Target, a bacterial DUF5615 domain-containing protein: MKLLVDMNLSPRWVDVLADAGIEAAHWSAVGAFNAQDSEIMAYASASNCVGLTHDLDFGAILAATHGEKPSVVQIRAEDVSPDAIGKQIVIALRQMASELEEGALLTVDPNRTRLRLLPLQLRG

Starting nanobody, numbered sequentially along its chain: QLQLVESGGGLVQAGGSLRLSCTASGSTLLMGWFRQGPGKEREFVAVITVRRGSTYYVDSVKGRFTISRDNAKNTLYLQMNSLKSEDTAVYYCAAFLYEDYDYLYWGKGTRVTVSS

Modelled complex:
Amino acid sequence: MKLLVDMNLSPRWVDVLADAGIEAAHWSAVGAFNAQDSEIMAYASASNCVGLTHDLDFGAILAATHGEKPSVVQIRAEDVSPDAIGKQIVIALRQMASELEEGALLTVDPNRTRLRLLPLQLRG
Amino acid sequence: QLQLVESGGGLVQAGGSLRLSCTASGSTLLMGWFRQGPGKEREFVAVITVRRGSTYYVDSVKGRFTISRDNAKNTLYLQMNSLKSEDTAVYYCAAFLYEDYDYLYWGKGTRVTVSS
Repeated sequence: MKLLVDMNLSPRWVDVLADAGIEAAHWSAVGAFNAQDSEIMAYASASNCVGLTHDLDFGAILAATHGEKPSVVQIRAEDVSPDAIGKQIVIALRQMASELEEGALLTVDPNRTRLRLLPLQLRG
Repeated sequence: QLQLVESGGGLVQAGGSLRLSCTASGSTLLMGWFRQGPGKEREFVAVITVRRGSTYYVDSVKGRFTISRDNAKNTLYLQMNSLKSEDTAVYYCAAFLYEDYDYLYWGKGTRVTVSS
């Protein structure tokens, strides 16, 4: 399992994940700083990466497009630094590794972790 | 309660252009266009995220259609160029309001007919 860290998160995440034995790259080392989410998501899917992000855009795109990949981990916390939430993220990644390899949206906040398998089931 | 109001549909010759509009009555996370052609299921056409403005298109419209948003007017646009008869459909504006992604809100649709 390899992570692709979105521009809205610190590059320090790569080192913290590596210390936990999890391969990761930050988008700033991969592509343009102003890349659209579509480019980041396409790269993650083609490279079999799990996206790590702080906002809702990747999840919204997956839902609207009925997407099966990439898997996404969205951090929903006020402090998204590795110091604040890094242990919880590493635990969640290890616990949900097989689901994230198959296609999942994982939402992590300080109080809980929520998993939804892709493609998302919509009402309406 | 969110309302989505489409406009801009009509009859156009192949190779021509149309611009669809959709005005939302409230805040959204993502807006987009879907279409349903004769005898077909409704299919994704294009979406734009509200926060970053990231866009996604179905392959068959890439390079011909452009989705955009006017944040001040809360209005979604679809510029459709180089229209083909295969683009004939009812076009629906759609939106997500909530981060749970459970419910996609729909407009009533606007008809686009592309004549050869």

All structures and binding effects described here are computed predictions, not measurements.

## Variant 1

What if the binder's Arg52 goes to Gly and Glu99 to Asp? In the starting design, our first reference, Arg52 forms salt bridges with target Asp6, Asp37 and Asp55, and Glu99 with target Arg76.

Result: Predicted binding is about level, and the reference stays. Asp99 keeps its bridge, while Gly52 only grazes target Asp57. The contacts do not explain why losing arginine costs so little.

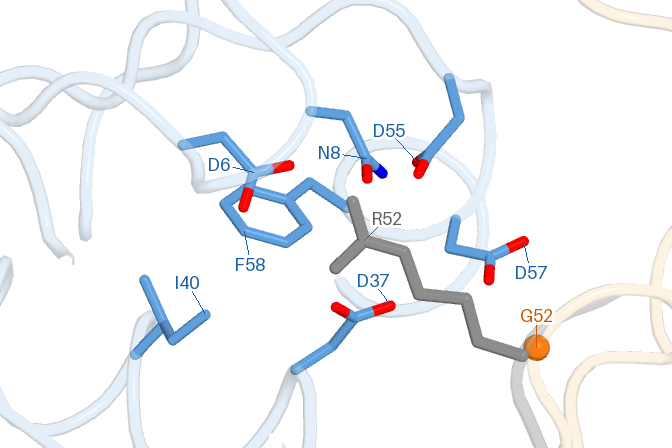
Arg52 to Gly near target Asp6, Asp37 and Asp55, with the old side chain gray, the new orange and target residues blue. Dashes in these pictures mark polar contacts in a single prediction; the text counts only contacts that most of the models share.

## Variant 2

How do Arg51 to Tyr and Phe96 to Leu fare? Arg51 pairs with target Asp55, and Phe96 rests against target Ala63, Ala64 and Leu122.

Result: A predicted gain makes this the reference. Tyr51 brushes target Asp57, which Arg52 now bridges, and Leu96 meets target Ala60. Leucine may fit this helix better, though either change could be responsible.

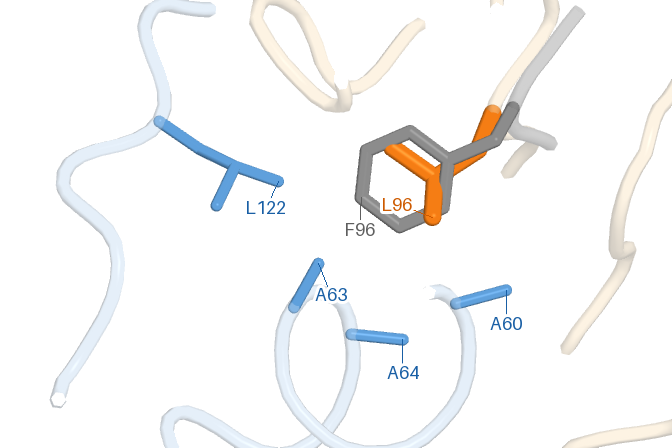
Phe96 to Leu beside target Ala60, Ala63 and Ala64.

## Variant 3

What about Leu96 to Phe with Glu99 to Asp? Leu96 touches target Ala60, while Glu99 reaches target Leu56 and Arg76.

Result: The pair brings a predicted loss. Asp99 bridges target Arg76 and Arg114, and Phe96 meets target Ala63 and Leu122, but binder Leu30 loses target Ile61 and Ala64. Since Asp99 is tolerated in variant 1, the bulky ring is the likelier cause.

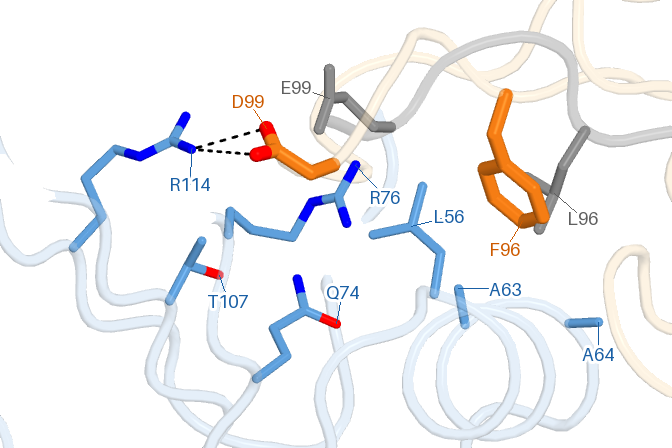
Leu96 to Phe and Glu99 to Asp near target Ala63, Arg76 and Arg114.

## Variant 4

What comes of Ser54 to Arg and Tyr103 to Met? Ser54 hydrogen-bonds to target Asp37, and Tyr103 lies against target Arg123 and Gly124.

Result: Both changes enter the reference with a predicted gain. Arg54 bridges target Asp6, Asp55 and Asp57 and contacts Phe58, partly replacing binder Arg52. Met103 makes only glancing contact. A long, positive side chain plausibly suits this acidic patch, although its effect is not isolated.

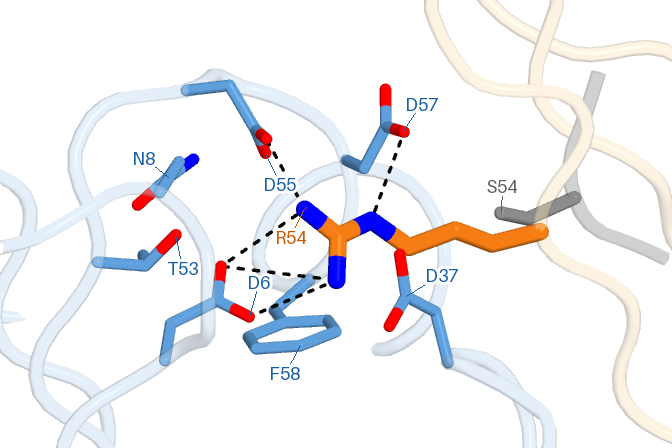
Ser54 to Arg among target Asp6, Asp55, Asp57 and Phe58.

## Variant 5

What happens with Arg54 to Ser and Leu96 to Phe? Arg54 occupies the target's acidic patch, and Leu96 sits on target Ala60.

Result: The predicted loss is large. Ser54 returns to target Asp37 and Phe96 to target Ala63, Ala64 and Leu122. Binder Leu30 again loses helix contacts, so poorer packing may compound the loss of Arg54's bridges.

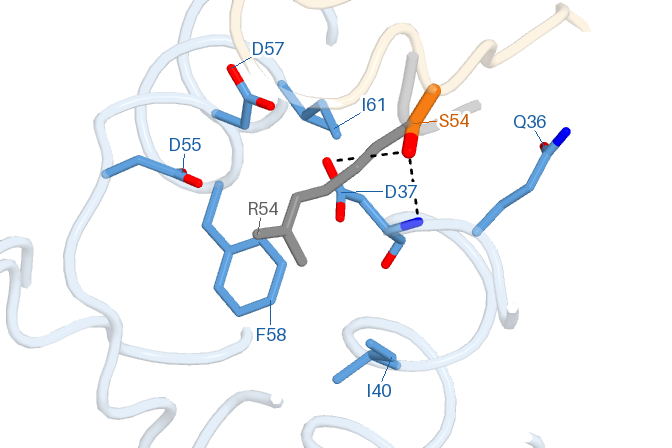
Arg54 to Ser near target Asp37, Asp55 and Asp57.

## Variant 6

How do Leu30 to Val and Arg54 to His compare? Leu30 spans target Ala60, Ile61 and Ala64, while Arg54 engages the target's aspartates.

Result: A large predicted loss follows. The binder shifts, Val30 retains only target Ala60, and His54 settles by target Gln36 and Asp37. Shorter reach at both positions may be to blame.

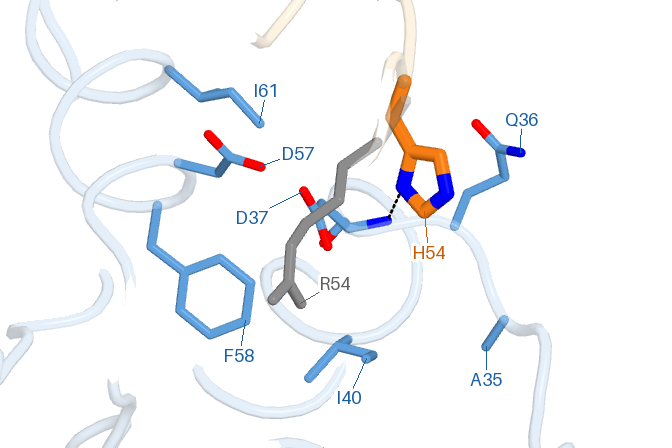
Arg54 to His beside target Gln36, Asp37 and Asp57.

## Variant 7

What do Tyr51 to Arg and Met103 to Phe do? Tyr51 leans on target Asp55 and Asp57, and Met103 skims target Leu122 and Arg123.

Result: The prediction hardly moves, and the reference stands. Phe103 contacts target Arg123 and Gly124, while Arg51 finds no stable partner, suggesting that Tyr51's contacts are dispensable.

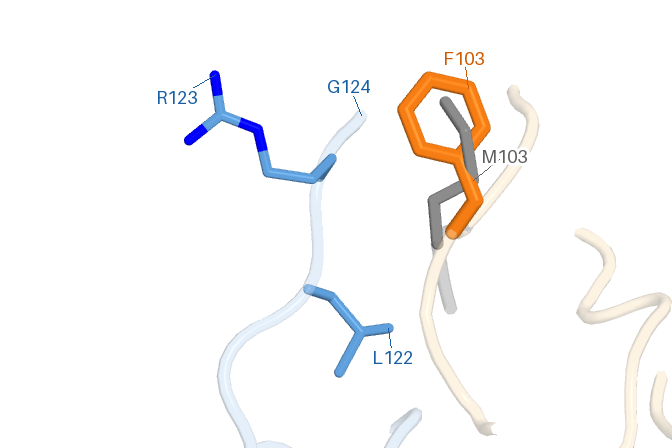
Met103 to Phe alongside target Leu122, Arg123 and Gly124.

## Variant 8

What follows from Tyr101 to Leu and Leu104 to Met? Tyr101 nestles among target Gly59, Ala60, Ala63 and Leu105, hydrogen-bonding to Gln74 and the Leu56 backbone. Leu104 touches target Ala64 and Leu122.

Result: This variant suffers a large predicted loss. Met104 preserves the old contacts, and Leu101 stays on the helix without tyrosine's hydrogen bonds. The missing ring and hydroxyl are the likelier cause.

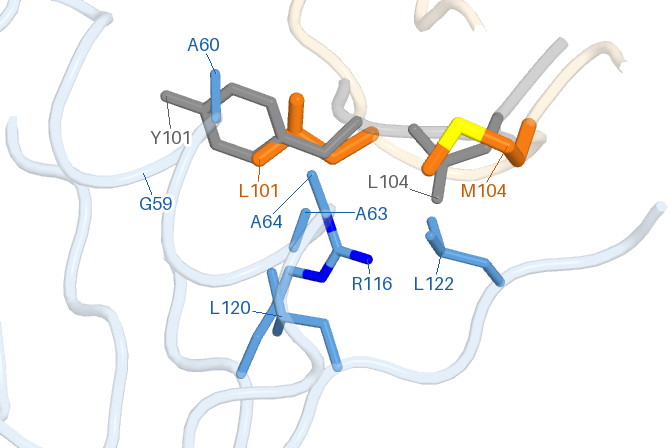
Tyr101 to Leu and Leu104 to Met near target Ala60, Ala64 and Leu122.

## Variant 9

Where do Arg52 to Ile and Tyr56 to Arg lead? Arg52's backbone hydrogen-bonds to target Asp57, and Tyr56 contacts target Ala42 and Ile61.

Result: With no clear predicted gain or loss, neither is kept. Ile52 just brushes the target's aspartates, and Arg56 retains target Ile61. Arg54 probably covers the acidic patch well enough alone.

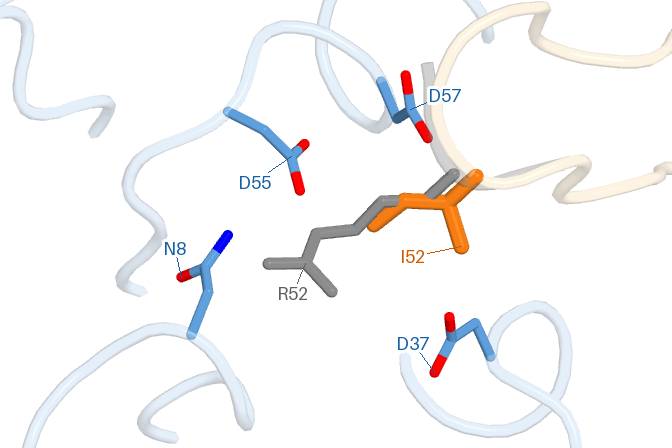
Arg52 to Ile near target Asp37, Asp55 and Asp57.

## Variant 10

What if Tyr51 to Arg accompanies Leu104 to Arg? Tyr51 borders target Asp55 and Asp57, while Leu104 covers target Ala64 and Leu122.

Result: Together they give a large predicted loss. Arg51 has no lasting contact, and Arg104 gives up its packing and sits near target Arg123. As Arg51 is tolerated in variant 7, lost hydrophobic contact and charge repulsion at 104 seem responsible.

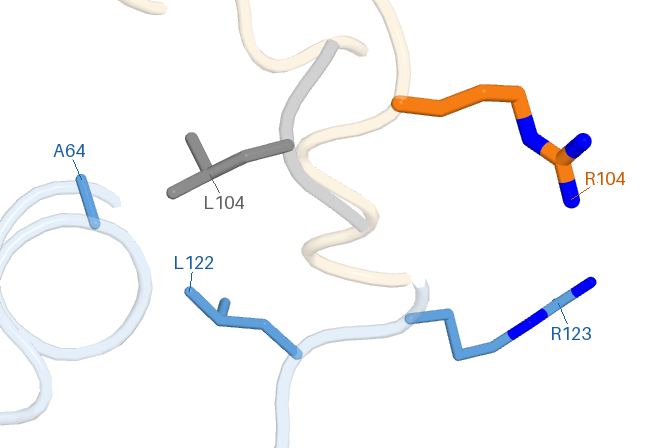
Leu104 to Arg beside target Ala64, Leu122 and Arg123.

## Variant 11

How about Tyr56 to Met and Tyr101 to Asn? Tyr56 touches target Ala42 and Ile61, and Tyr101 lies between the target helix and strand residues Gln74 and Leu105.

Result: Predicted binding takes a large loss. Met56 contacts target Met41 and Ile61, but Asn101 holds nothing steadily. Asparagine is probably too short and polar to fill the tyrosine's place.

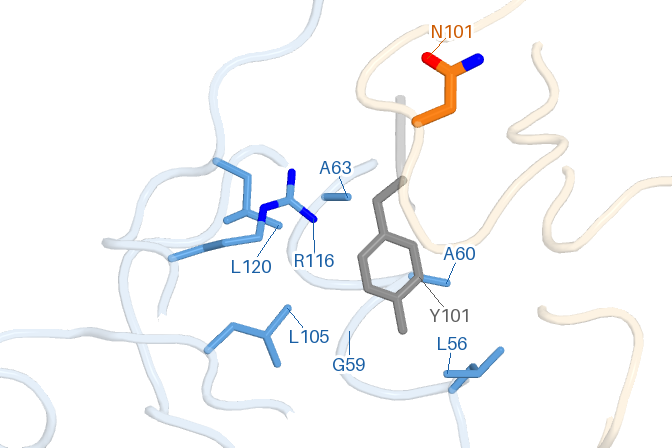
Tyr101 to Asn near target Leu56, Ala60 and Leu105.

## Variant 12

What is the effect of Tyr51 to Arg with Tyr101 to Ile? Tyr51 meets target Asp55 and Asp57, while Tyr101 hydrogen-bonds to target Leu56 and Gln74.

Result: The outcome is a large predicted loss. Arg51 is unengaged, and Ile101 reaches only target Ala63 and Leu120. Hydrophobicity alone appears insufficient at 101.

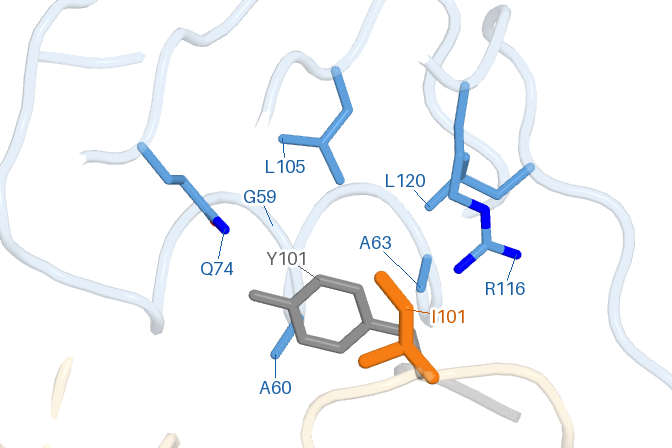
Tyr101 to Ile near target Ala63, Gln74 and Leu120.

## Variant 13

How does Met103 to Tyr work with Leu104 to Arg? Met103 lightly touches target Leu122 and Arg123, and Leu104 rests on target Ala64 and Leu122.

Result: There is a large predicted loss. Tyr103 contacts target Arg123, and Arg104 hydrogen-bonds to the target backbone at Ala63, Ala64 and Arg123. However, binder Val47 loses target Ile61 and Thr65. Accommodating arginine may cost more in packing than its bonds repay.

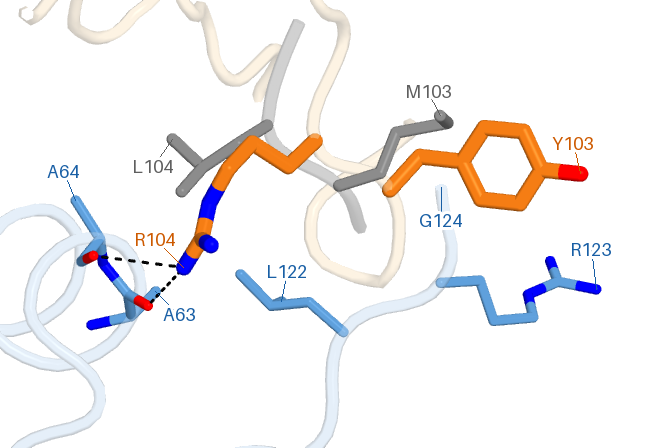
Met103 to Tyr and Leu104 to Arg near target Ala64, Leu122 and Arg123.

## Variant 14

What happens with Arg54 to Leu and Met103 to Val? Arg54 bridges target Asp6, Asp55 and Asp57, while Met103 grazes the target's tail.

Result: Predicted binding is roughly unchanged, so the reference remains. Leu54 lies against target Asp37, Asp57 and Phe58, and Val103 against target Arg123. Binder Arg52 picks up bridges to target Asp6 and Asp57, which may compensate.

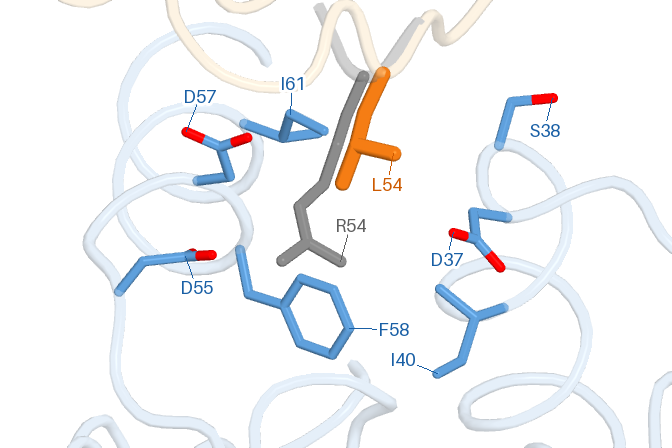
Arg54 to Leu among target Asp37, Asp57 and Phe58.

## Variant 15

What about Thr49 to His and Tyr51 to His? Thr49 hydrogen-bonds to target Asp57 and touches Ile61, while Tyr51 adjoins target Asp55 and Asp57.

Result: The pair shows a large predicted loss. The binder cannot be placed reliably, so its new contacts are unknown. Histidine might crowd the threonine's site, but that is conjecture.

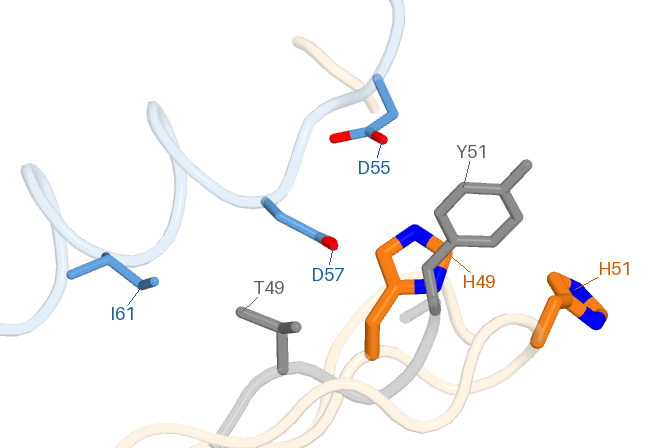
Thr49 to His and Tyr51 to His with target Asp55, Asp57 and Ile61.

## Variant 16

How do Leu96 to Asp and Met103 to Phe fare? Leu96 contacts target Ala60, and Met103 skims target Leu122 and Arg123.

Result: A large loss is predicted. Asp96 has no stable partner, Phe103 only brushes target Arg123, and the binder shifts, with its Leu29 and Leu30 losing helix contacts. A negative charge probably sits poorly against this nonpolar surface.

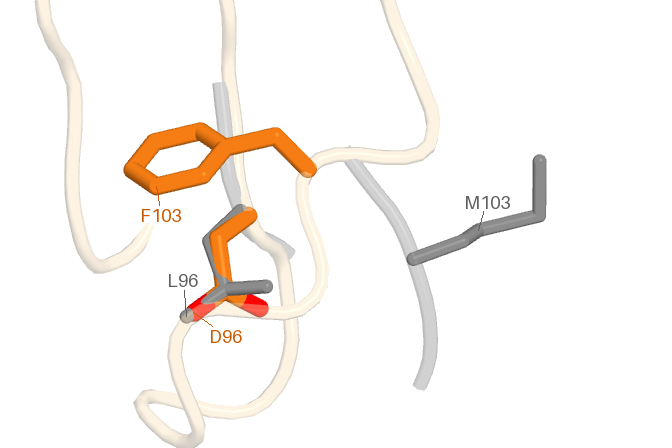
Leu96 to Asp and Met103 to Phe, with the old binder overlaid on the new pose.

## Variant 17

What comes of Arg54 to Gln and Asp102 to Gln? Arg54 pairs with the target's aspartates, and Asp102 holds target Arg123 through a salt bridge and a backbone hydrogen bond.

Result: The prediction is a near tie, leaving the reference in place. Gln102 keeps the backbone bond, and Gln54 bonds to the backbone of target Asp37. Binder Arg52 bridges target Asp57, perhaps compensating again.

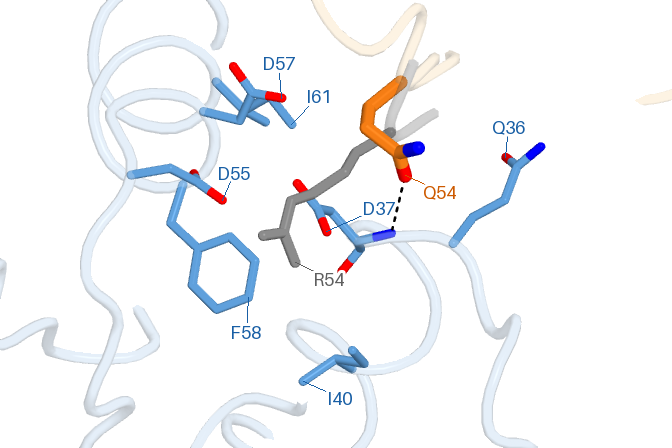
Arg54 to Gln near target Asp37, Asp55 and Asp57.

## Variant 18

What do Tyr51 to Arg and Thr55 to Tyr do? Tyr51 sits against target Asp55 and Asp57, and Thr55 scarcely reaches target Ser38.

Result: They bring a predicted gain and become the reference. Tyr55's backbone hydrogen-bonds to target Ser38, Met103 settles against target Arg123, and Arg51 stays unengaged. Tyrosine may help position its loop, but its effect is not isolated, and a backbone bond does not explain a side-chain preference.

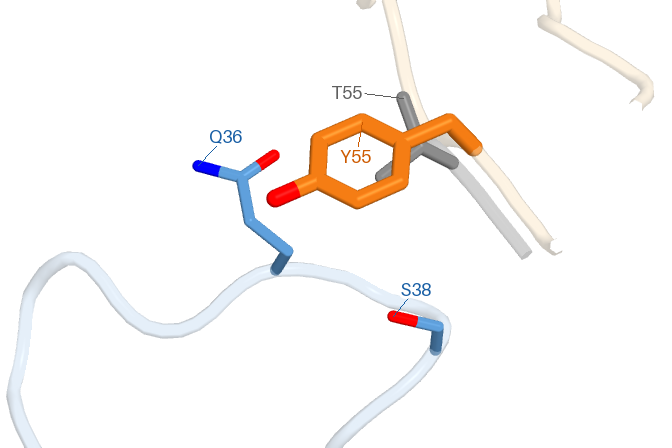
Thr55 to Tyr beside target Gln36 and Ser38.

## What this target wants

Variant 18 ranks best, with a large predicted gain over the start and a confidently modelled interface. It carries Ser54 to Arg, Thr55 to Tyr, Phe96 to Leu and Tyr103 to Met, with position 51 back at its original arginine.

Final sequence: QLQLVESGGGLVQAGGSLRLSCTASGSTLLMGWFRQGPGKEREFVAVITVRRGRYYYVDSVKGRFTISRDNAKNTLYLQMNSLKSEDTAVYYCAALLYEDYDMLYWGKGTRVTVSS

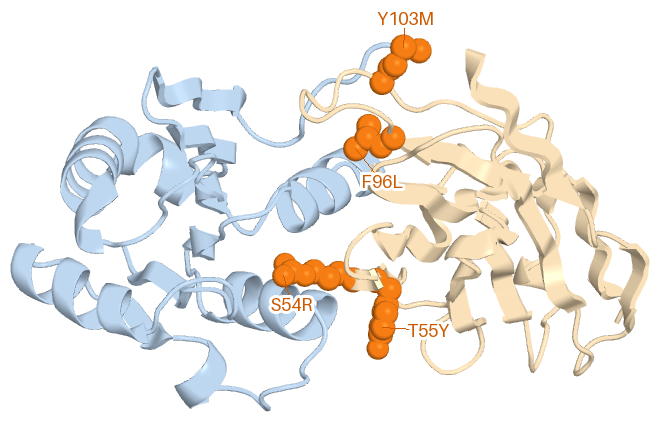
The final complex, target pale blue and binder pale orange, with side chains that differ from the start as orange spheres.

The predictions favor nonpolar cover for the target helix from Leu56 to Thr65, supplied by binder Leu29, Leu30, Val47, Leu96 and Leu104. They also favor tyrosine at binder position 101, where the ring lies along that helix and the hydroxyl can hydrogen-bond. Every variant replacing it shows a large predicted loss.

At the target's acidic patch, the favored binder has Thr49 and Arg54, with Tyr55 nearby. Leucine and glutamine at 54 are tolerated, with Arg52 bridging target Asp57, whereas variants bringing in serine or histidine lose. Binder positions 51 and 103 look permissive, and the contact that persists at 102 uses the backbone.

Because the changes come in pairs, individual assignments remain inferences. With that caution, the predictions argue against Asp or Phe at 96, Arg at 104 and any of Leu, Ile or Asn at 101, and more tentatively against shortening Leu30 or enlarging Thr49.